Biochemist: The target is a DUF4156 domain-containing protein from Gammaproteobacteria: MQNFRLIFLSLLIWGTFGCNEKPTDIITCNGTVSEGSIWVSISNNNQVTIGSSQFSESLLRSKHRLVKQSCESVIVMIQADKSAKNKVVYDTIQTIKAMGYQVAQ

The starting nanobody, numbered sequentially, is: QVQLQESGGGLVQPGGSLRLSCAASGSISSFYQVGWYRQAPGKQREQVATIYKRGSIYYADSVKGRFTISRDNAKNTVYLQMNSLKPEDTAVYYCNAVWRVSSDDYEFSWGQGTQVTVSS

Modelled complex:
Amino acid sequence: MQNFRLIFLSLLIWGTFGCNEKPTDIITCNGTVSEGSIWVSISNNNQVTIGSSQFSESLLRSKHRLVKQSCESVIVMIQADKSAKNKVVYDTIQTIKAMGYQVAQ
Amino acid sequence: QVQLQESGGGLVQPGGSLRLSCAASGSISSFYQVGWYRQAPGKQREQVATIYKRGSIYYADSVKGRFTISRDNAKNTVYLQMNSLKPEDTAVYYCNAVWRVSSDDYEFSWGQGTQVTVSS
């Protein structure tokens, strides 16, 4: 049982702003679906996150391993706010590519 | 850049049906994946249904048996038939498509969203 009261607070804050929408952080597979994804968000404050957690290479690697357990392929999806700094977006993409992962932006 | 345009949302009573359409500016037969997400107020956007390039289809457990995703490649349109609608299905529904631009690079687009409201 992992649903915490902090999750409620995060959802409330996120839902009140409208234009900066985030999907579920990972999409895993079953026996009929073989393509998974991991959503990485870059906010208007240039915060890079996976779900509610701050981005790191180790966090992304653990999420990728988890999704890869059931999926043949995994794409890392970069959802950047229009106001995010171009350098932050570019550096994030390059970091993920350097890890050997496929990226969609 | 592929552009996506949703339509077909509206107000419907519980038990009713709606059909959403997502018109794409590019060939949908070449998409890596295309599908529908939804976002209710105060909640994260969630995957509802997706058609993958290899033809497999994902449905969220909450919509299985009630929603059907389909596509018409000649019209470059993806549909979501929503039957037996419940108040919990109230959300903005977004179309999302992913396509390959090179060996290691993909792009995706969201549509603008269409509101579905299920209320008596």

Structural biologist: All structures and binding outcomes here are computed, not measured.

Biochemist: Does R54->I improve binding to the target?

Structural biologist: No, predicted binding is far worse. In CDR2, R54 forms a salt bridge with target E72, whereas the isoleucine candidate has no reliable pose. A hydrophobic side chain probably suits this acidic patch poorly.

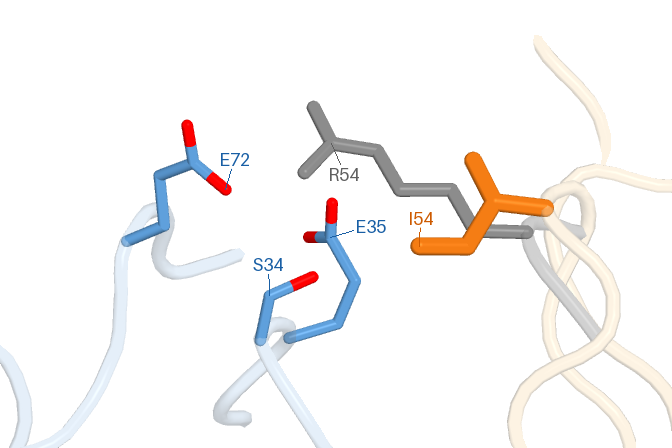
R54->I near target S34, E35 and E72, with the old side chain gray, the new one orange and target residues blue. Throughout, dashed lines are the polar contacts of just the one model drawn; the text counts only contacts that most of the models share.

Biochemist: I need a binder at least as good as the running best. Does Y32->I + S103->H clear that bar?

Structural biologist: No, it is predicted to fall short. In CDR1, Y32 packs against target E35 and I75 and hydrogen-bonds to S73; isoleucine loses that bond and only grazes the others. Neither residue at CDR3 position 103 makes steady contact, so I suspect position 32, though the mutations aren't separated.

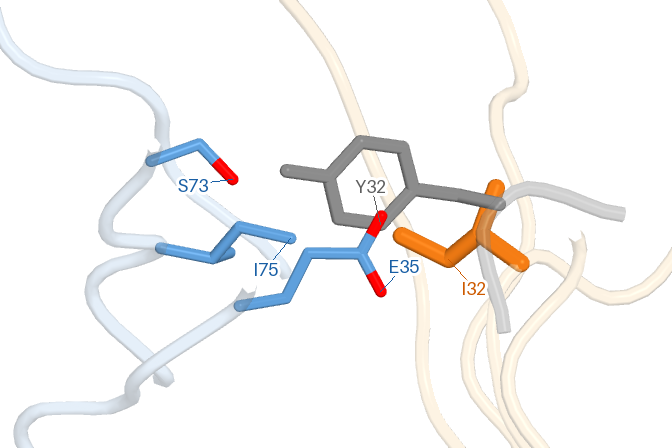
Y32->I near target E35, S73 and I75.

Biochemist: Does V34->I + E107->R strengthen binding?

Structural biologist: Yes, in the prediction, and this becomes the running best. CDR1 position 34 stays off the interface. In CDR3, E107 only brushes target A104 and Q105, while arginine packs against Q105. Binder D104 also gains a backbone hydrogen bond with target V103. Either mutation could contribute.

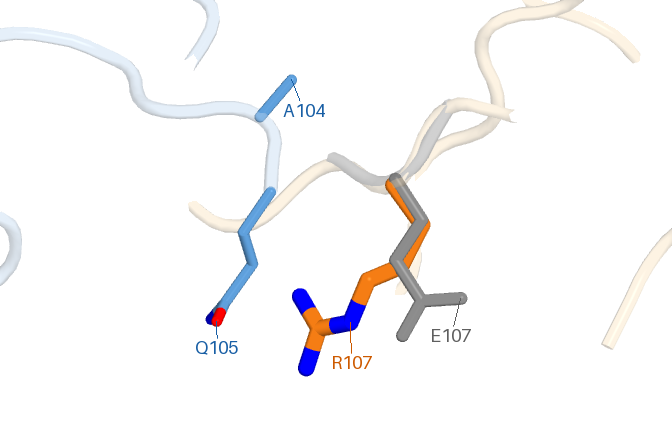
E107->R near target A104 and Q105.

Biochemist: Evaluate F108->V: better binder, worse binder, or equivalent?

Structural biologist: A far worse binder, as modelled. F108 in CDR3 nestles among target W39, M77, I78, Q79, A104 and Q105, and bonds to the Q105 backbone. With valine, no dependable pose emerges, suggesting the site needs a large hydrophobic ring.

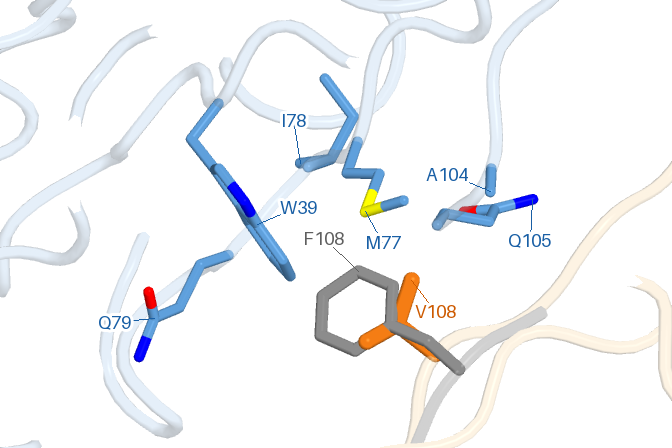
F108->V amid target W39, M77, I78, Q79, A104 and Q105.

Biochemist: Does R54->M + F108->K improve binding?

Structural biologist: No, predicted binding is far worse, with no trustworthy pose. R54 now only skims target E35, while F108 keeps its extensive packing. Lysine would put a charge against target W39 and M77, but methionine may share the blame.

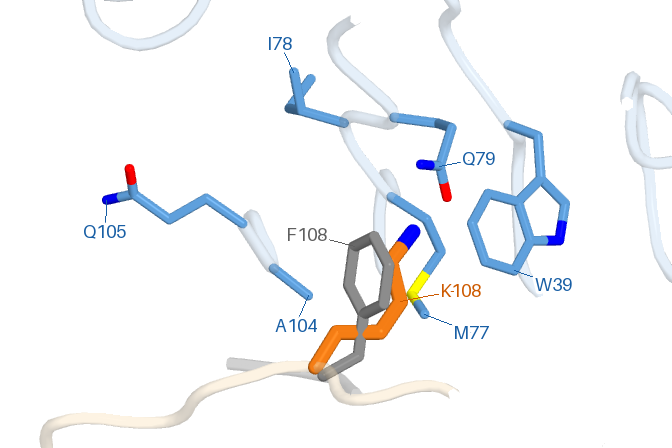
F108->K laid onto the earlier pose, near target W39, M77 and Q105.

Biochemist: Is I57->N + N96->V at least as good as the running best?

Structural biologist: No, it falls short in the prediction. CDR2's I57 lightly touches target T32 and V33, and asparagine grazes only V33. At the base of CDR3, valine loses N96's faint contact with target W39. The pose shifts, which these small losses don't readily explain.

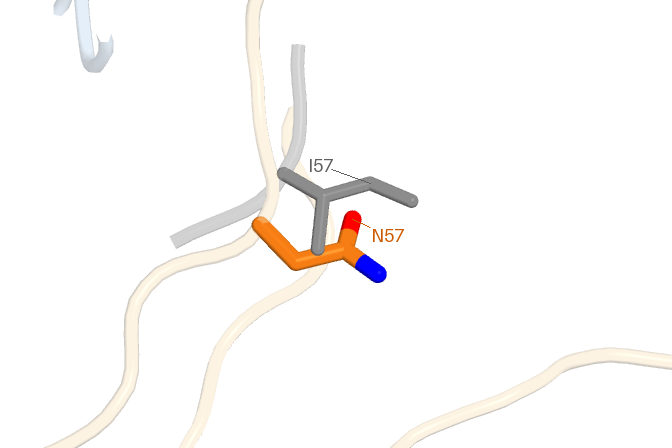
I57->N, with no target residue close enough to draw.

Biochemist: Does V98->L strengthen binding?

Structural biologist: No, predicted binding stays about the same, so valine remains. In CDR3, V98 just reaches target M77, and the longer leucine packs against it. Framework R45 also gains a hydrogen bond to target T24, but the additions bring no clear benefit.

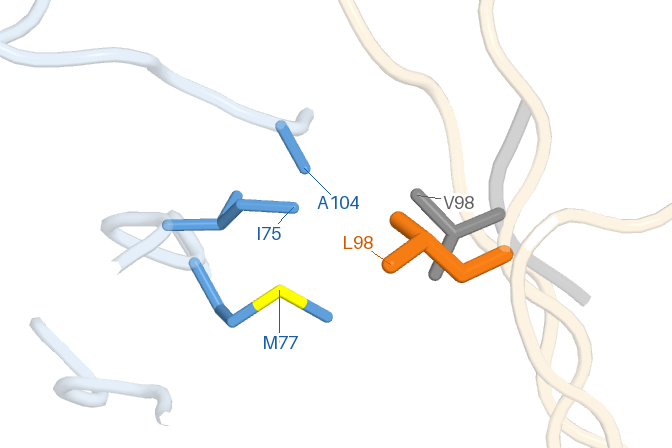
V98->L near target I75, M77 and A104.

Biochemist: Evaluate R54->S + Y106->A: better, worse, or equivalent?

Structural biologist: A worse binder, by prediction. Serine, like R54, only brushes target E35, and also grazes S34. In CDR3, Y106 lies against target I75, Q102, V103 and A104. Alanine keeps the backbone hydrogen bonds to target V103 and Q105 but packs only against A104. Losing the ring plausibly hurts, although serine's effect isn't isolated.

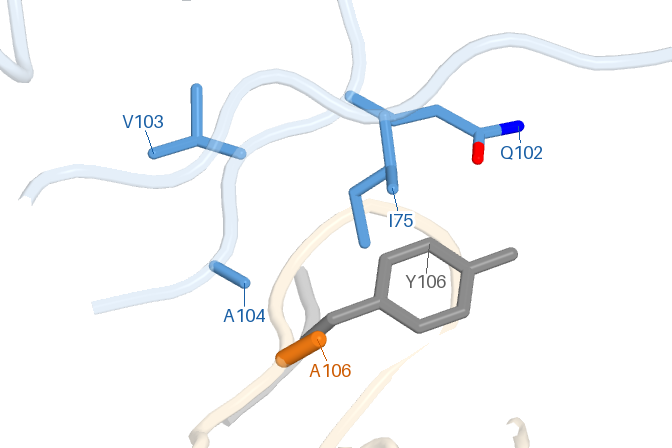
Y106->A near target I75, Q102, V103 and A104.

Biochemist: Does D104->G improve binding?

Structural biologist: Yes, it is predicted to, giving a new running best. Both residues make the same CDR3 backbone hydrogen bond with target V103, so contacts don't explain the gain. Shedding the negative charge may help.

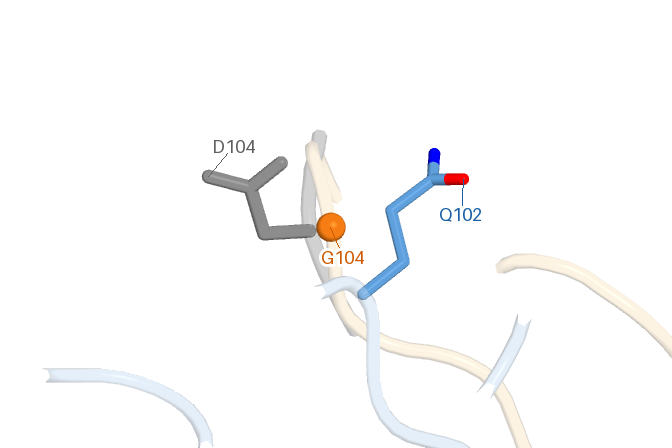
D104->G near target Q102.

Biochemist: Does V98->A + D105->R at least match the running best?

Structural biologist: No, it is predicted to fall far short, without a credible pose. V98 has only marginal contact with target M77, but CDR3's D105 forms a salt bridge with target K97. Arginine would turn attraction into repulsion, the likelier cause, though alanine could contribute.

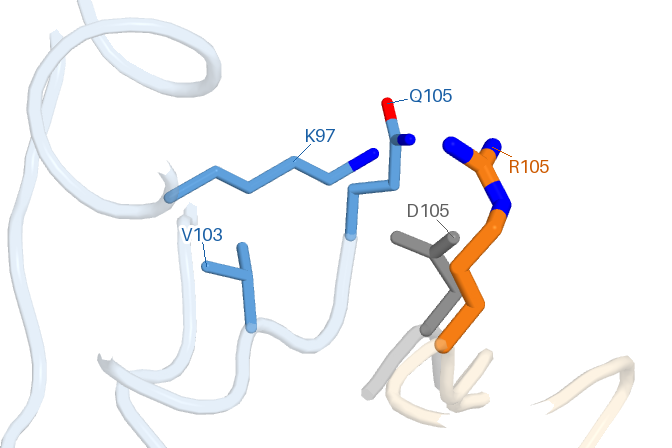
D105->R laid onto the earlier pose, near target K97, V103 and Q105.

Biochemist: Does F108->R strengthen binding?

Structural biologist: No, predicted binding gets far weaker. The phenylalanine's packing around target W39 and M77 gives way to an uncertain pose. Arginine is large but charged, so bulk alone apparently cannot satisfy this site.

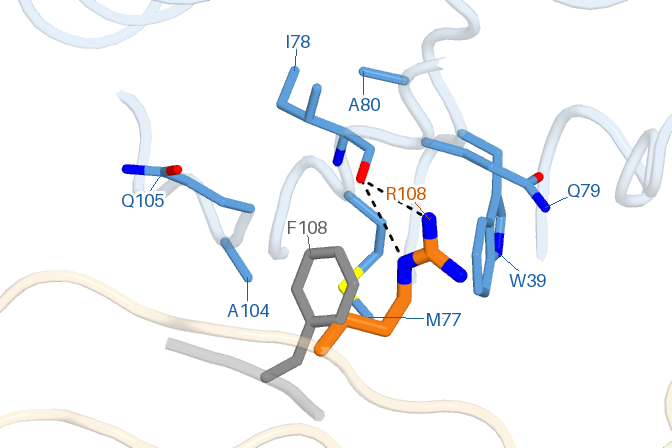
F108->R near target W39, M77, Q79 and Q105.

Biochemist: Evaluate Y106->E: better, worse, or equivalent?

Structural biologist: Far worse, as computed, with no reliable pose. Tyrosine covers target I75, V103 and A104 and hydrogen-bonds to Q102. Glutamate would remove the ring and bring charge onto a largely nonpolar surface, probably a costly combination.

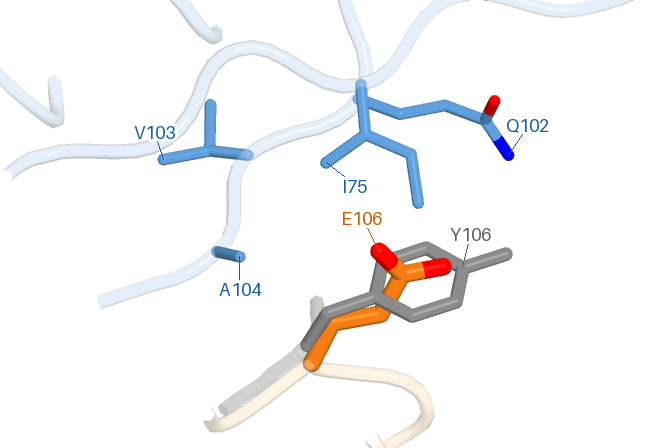
Y106->E laid onto the earlier pose, near target I75, Q102, V103 and A104.

Biochemist: Does R107->K improve binding?

Structural biologist: No, it makes predicted binding worse. Arginine packs against target Q105, whereas lysine only skims A104 and Q105. Binder G104 also loses its backbone bond to target V103, and Y106 its packing there. The charge is unchanged, so arginine's reach and flat guanidinium group seem to matter.

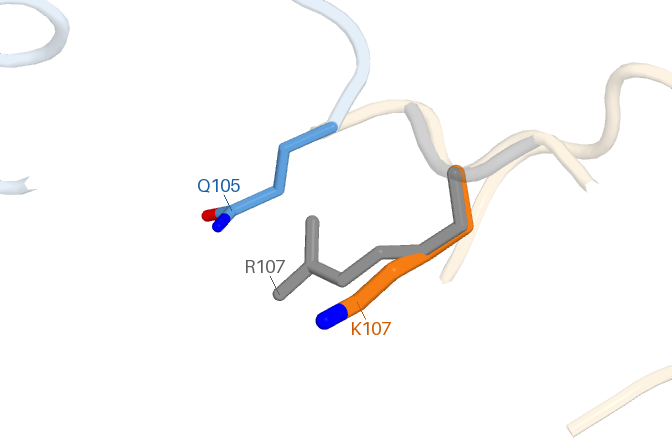
R107->K near target Q105.

Biochemist: Does Y106->L do at least as well as the running best?

Structural biologist: No, the prediction puts it behind. Leucine still packs against target I75, Q102 and A104, but loses the hydrogen bond to Q102, and binder positions 104 and 106 both lose their backbone bonds to target V103. Tyrosine's ring and hydroxyl may help hold CDR3 along that strand.

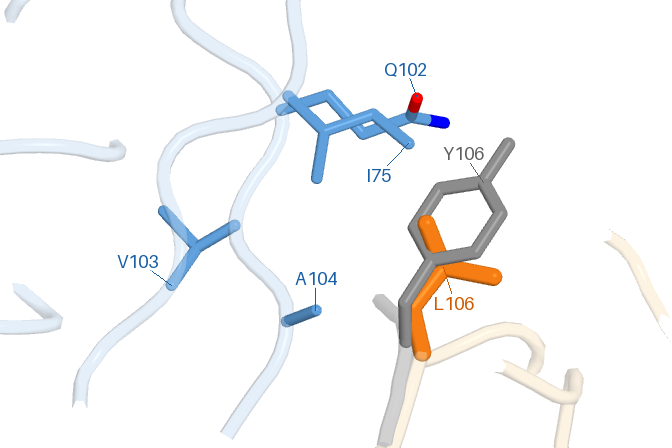
Y106->L near target I75, Q102, V103 and A104, with the old binder laid onto the new pose.

Biochemist: Does Y58->L strengthen binding?

Structural biologist: Yes, predicted binding strengthens, and it becomes the running best. Both CDR2 residues pack against target V33. Elsewhere, binder Y37 gains a hydrogen bond to target W39, binder R54 one to target S34, and binder V98 packs against target M77. The smaller side chain may let the nanobody settle more snugly.

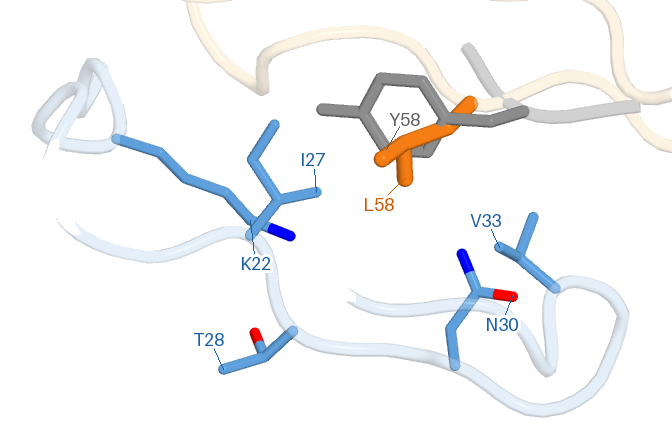
Y58->L near target K22, I27, T28, N30 and V33.

Biochemist: Evaluate S103->P: better, worse, or equivalent?

Structural biologist: Equivalent in the prediction, so serine stays. Neither residue contacts the target steadily, and this part of CDR3 seems to tolerate proline's rigidity.

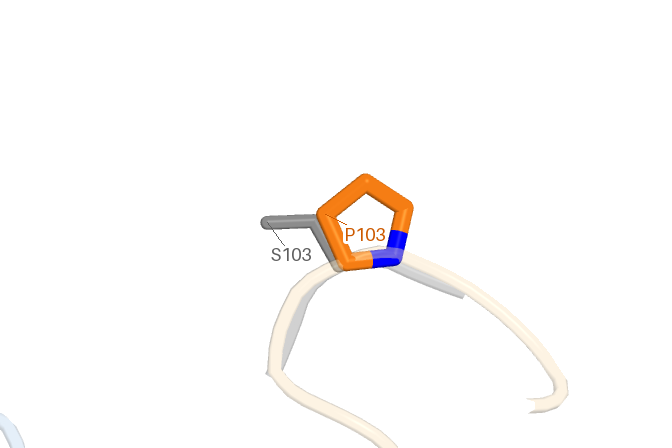
S103->P with the old binder laid onto the new pose and no target residue close enough to draw.

Biochemist: Does Y32->Q + G104->R improve binding?

Structural biologist: Yes, predicted binding improves, and both are kept. Glutamine gives up tyrosine's contacts with target S73 and I75 but hydrogen-bonds to target E35, as binder Q33 now does, while binder R54 loses a salt bridge to E35. R104 retains the backbone bond with target V103, adding packing against Q102 and a hydrogen bond to the G100 backbone. Neither mutation can take the credit alone.

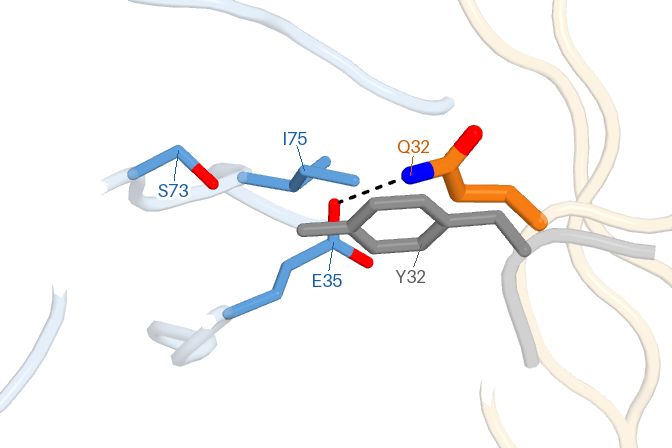
Y32->Q near target E35, S73 and I75.

Biochemist: Which design is best overall?

Structural biologist: That last candidate, which has a confidently modelled interface and is predicted to bind far better than the start. It carries Y32->Q + V34->I + Y58->L + D104->R + E107->R: QVQLQESGGGLVQPGGSLRLSCAASGSISSFQQIGWYRQAPGKQREQVATIYKRGSILYADSVKGRFTISRDNAKNTVYLQMNSLKPEDTAVYYCNAVWRVSSRDYRFSWGQGTQVTVSS

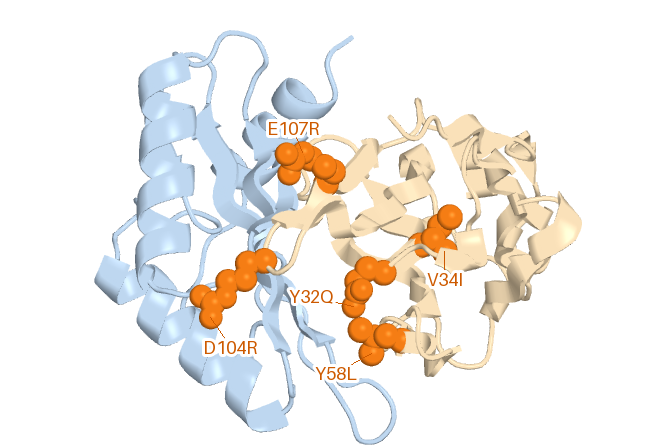
The final complex, target pale blue and binder pale orange, with side chains that differ from the start as orange spheres.

Biochemist: What does this target want from a binder?

Structural biologist: The predictions favor a CDR3 that pairs its backbone with the target strand at V103 and Q105. Aromatic side chains carry the interface: binder F108 against target W39 and M77, and binder Y106 across target I75 and Q102. Around them, the binder does best with an acid at 105 facing target K97, arginine at 107, and glycine or arginine in place of aspartate at 104.

Outside CDR3, they favor binder R54 near target E35 and E72, binder L58 against target V33 and, more tentatively, a hydrogen-bonding residue at binder position 32. They argue against smaller or charged replacements at binder positions 106 and 108, a hydrophobic residue at 54, lysine at 107 and, probably, charge reversal at 105.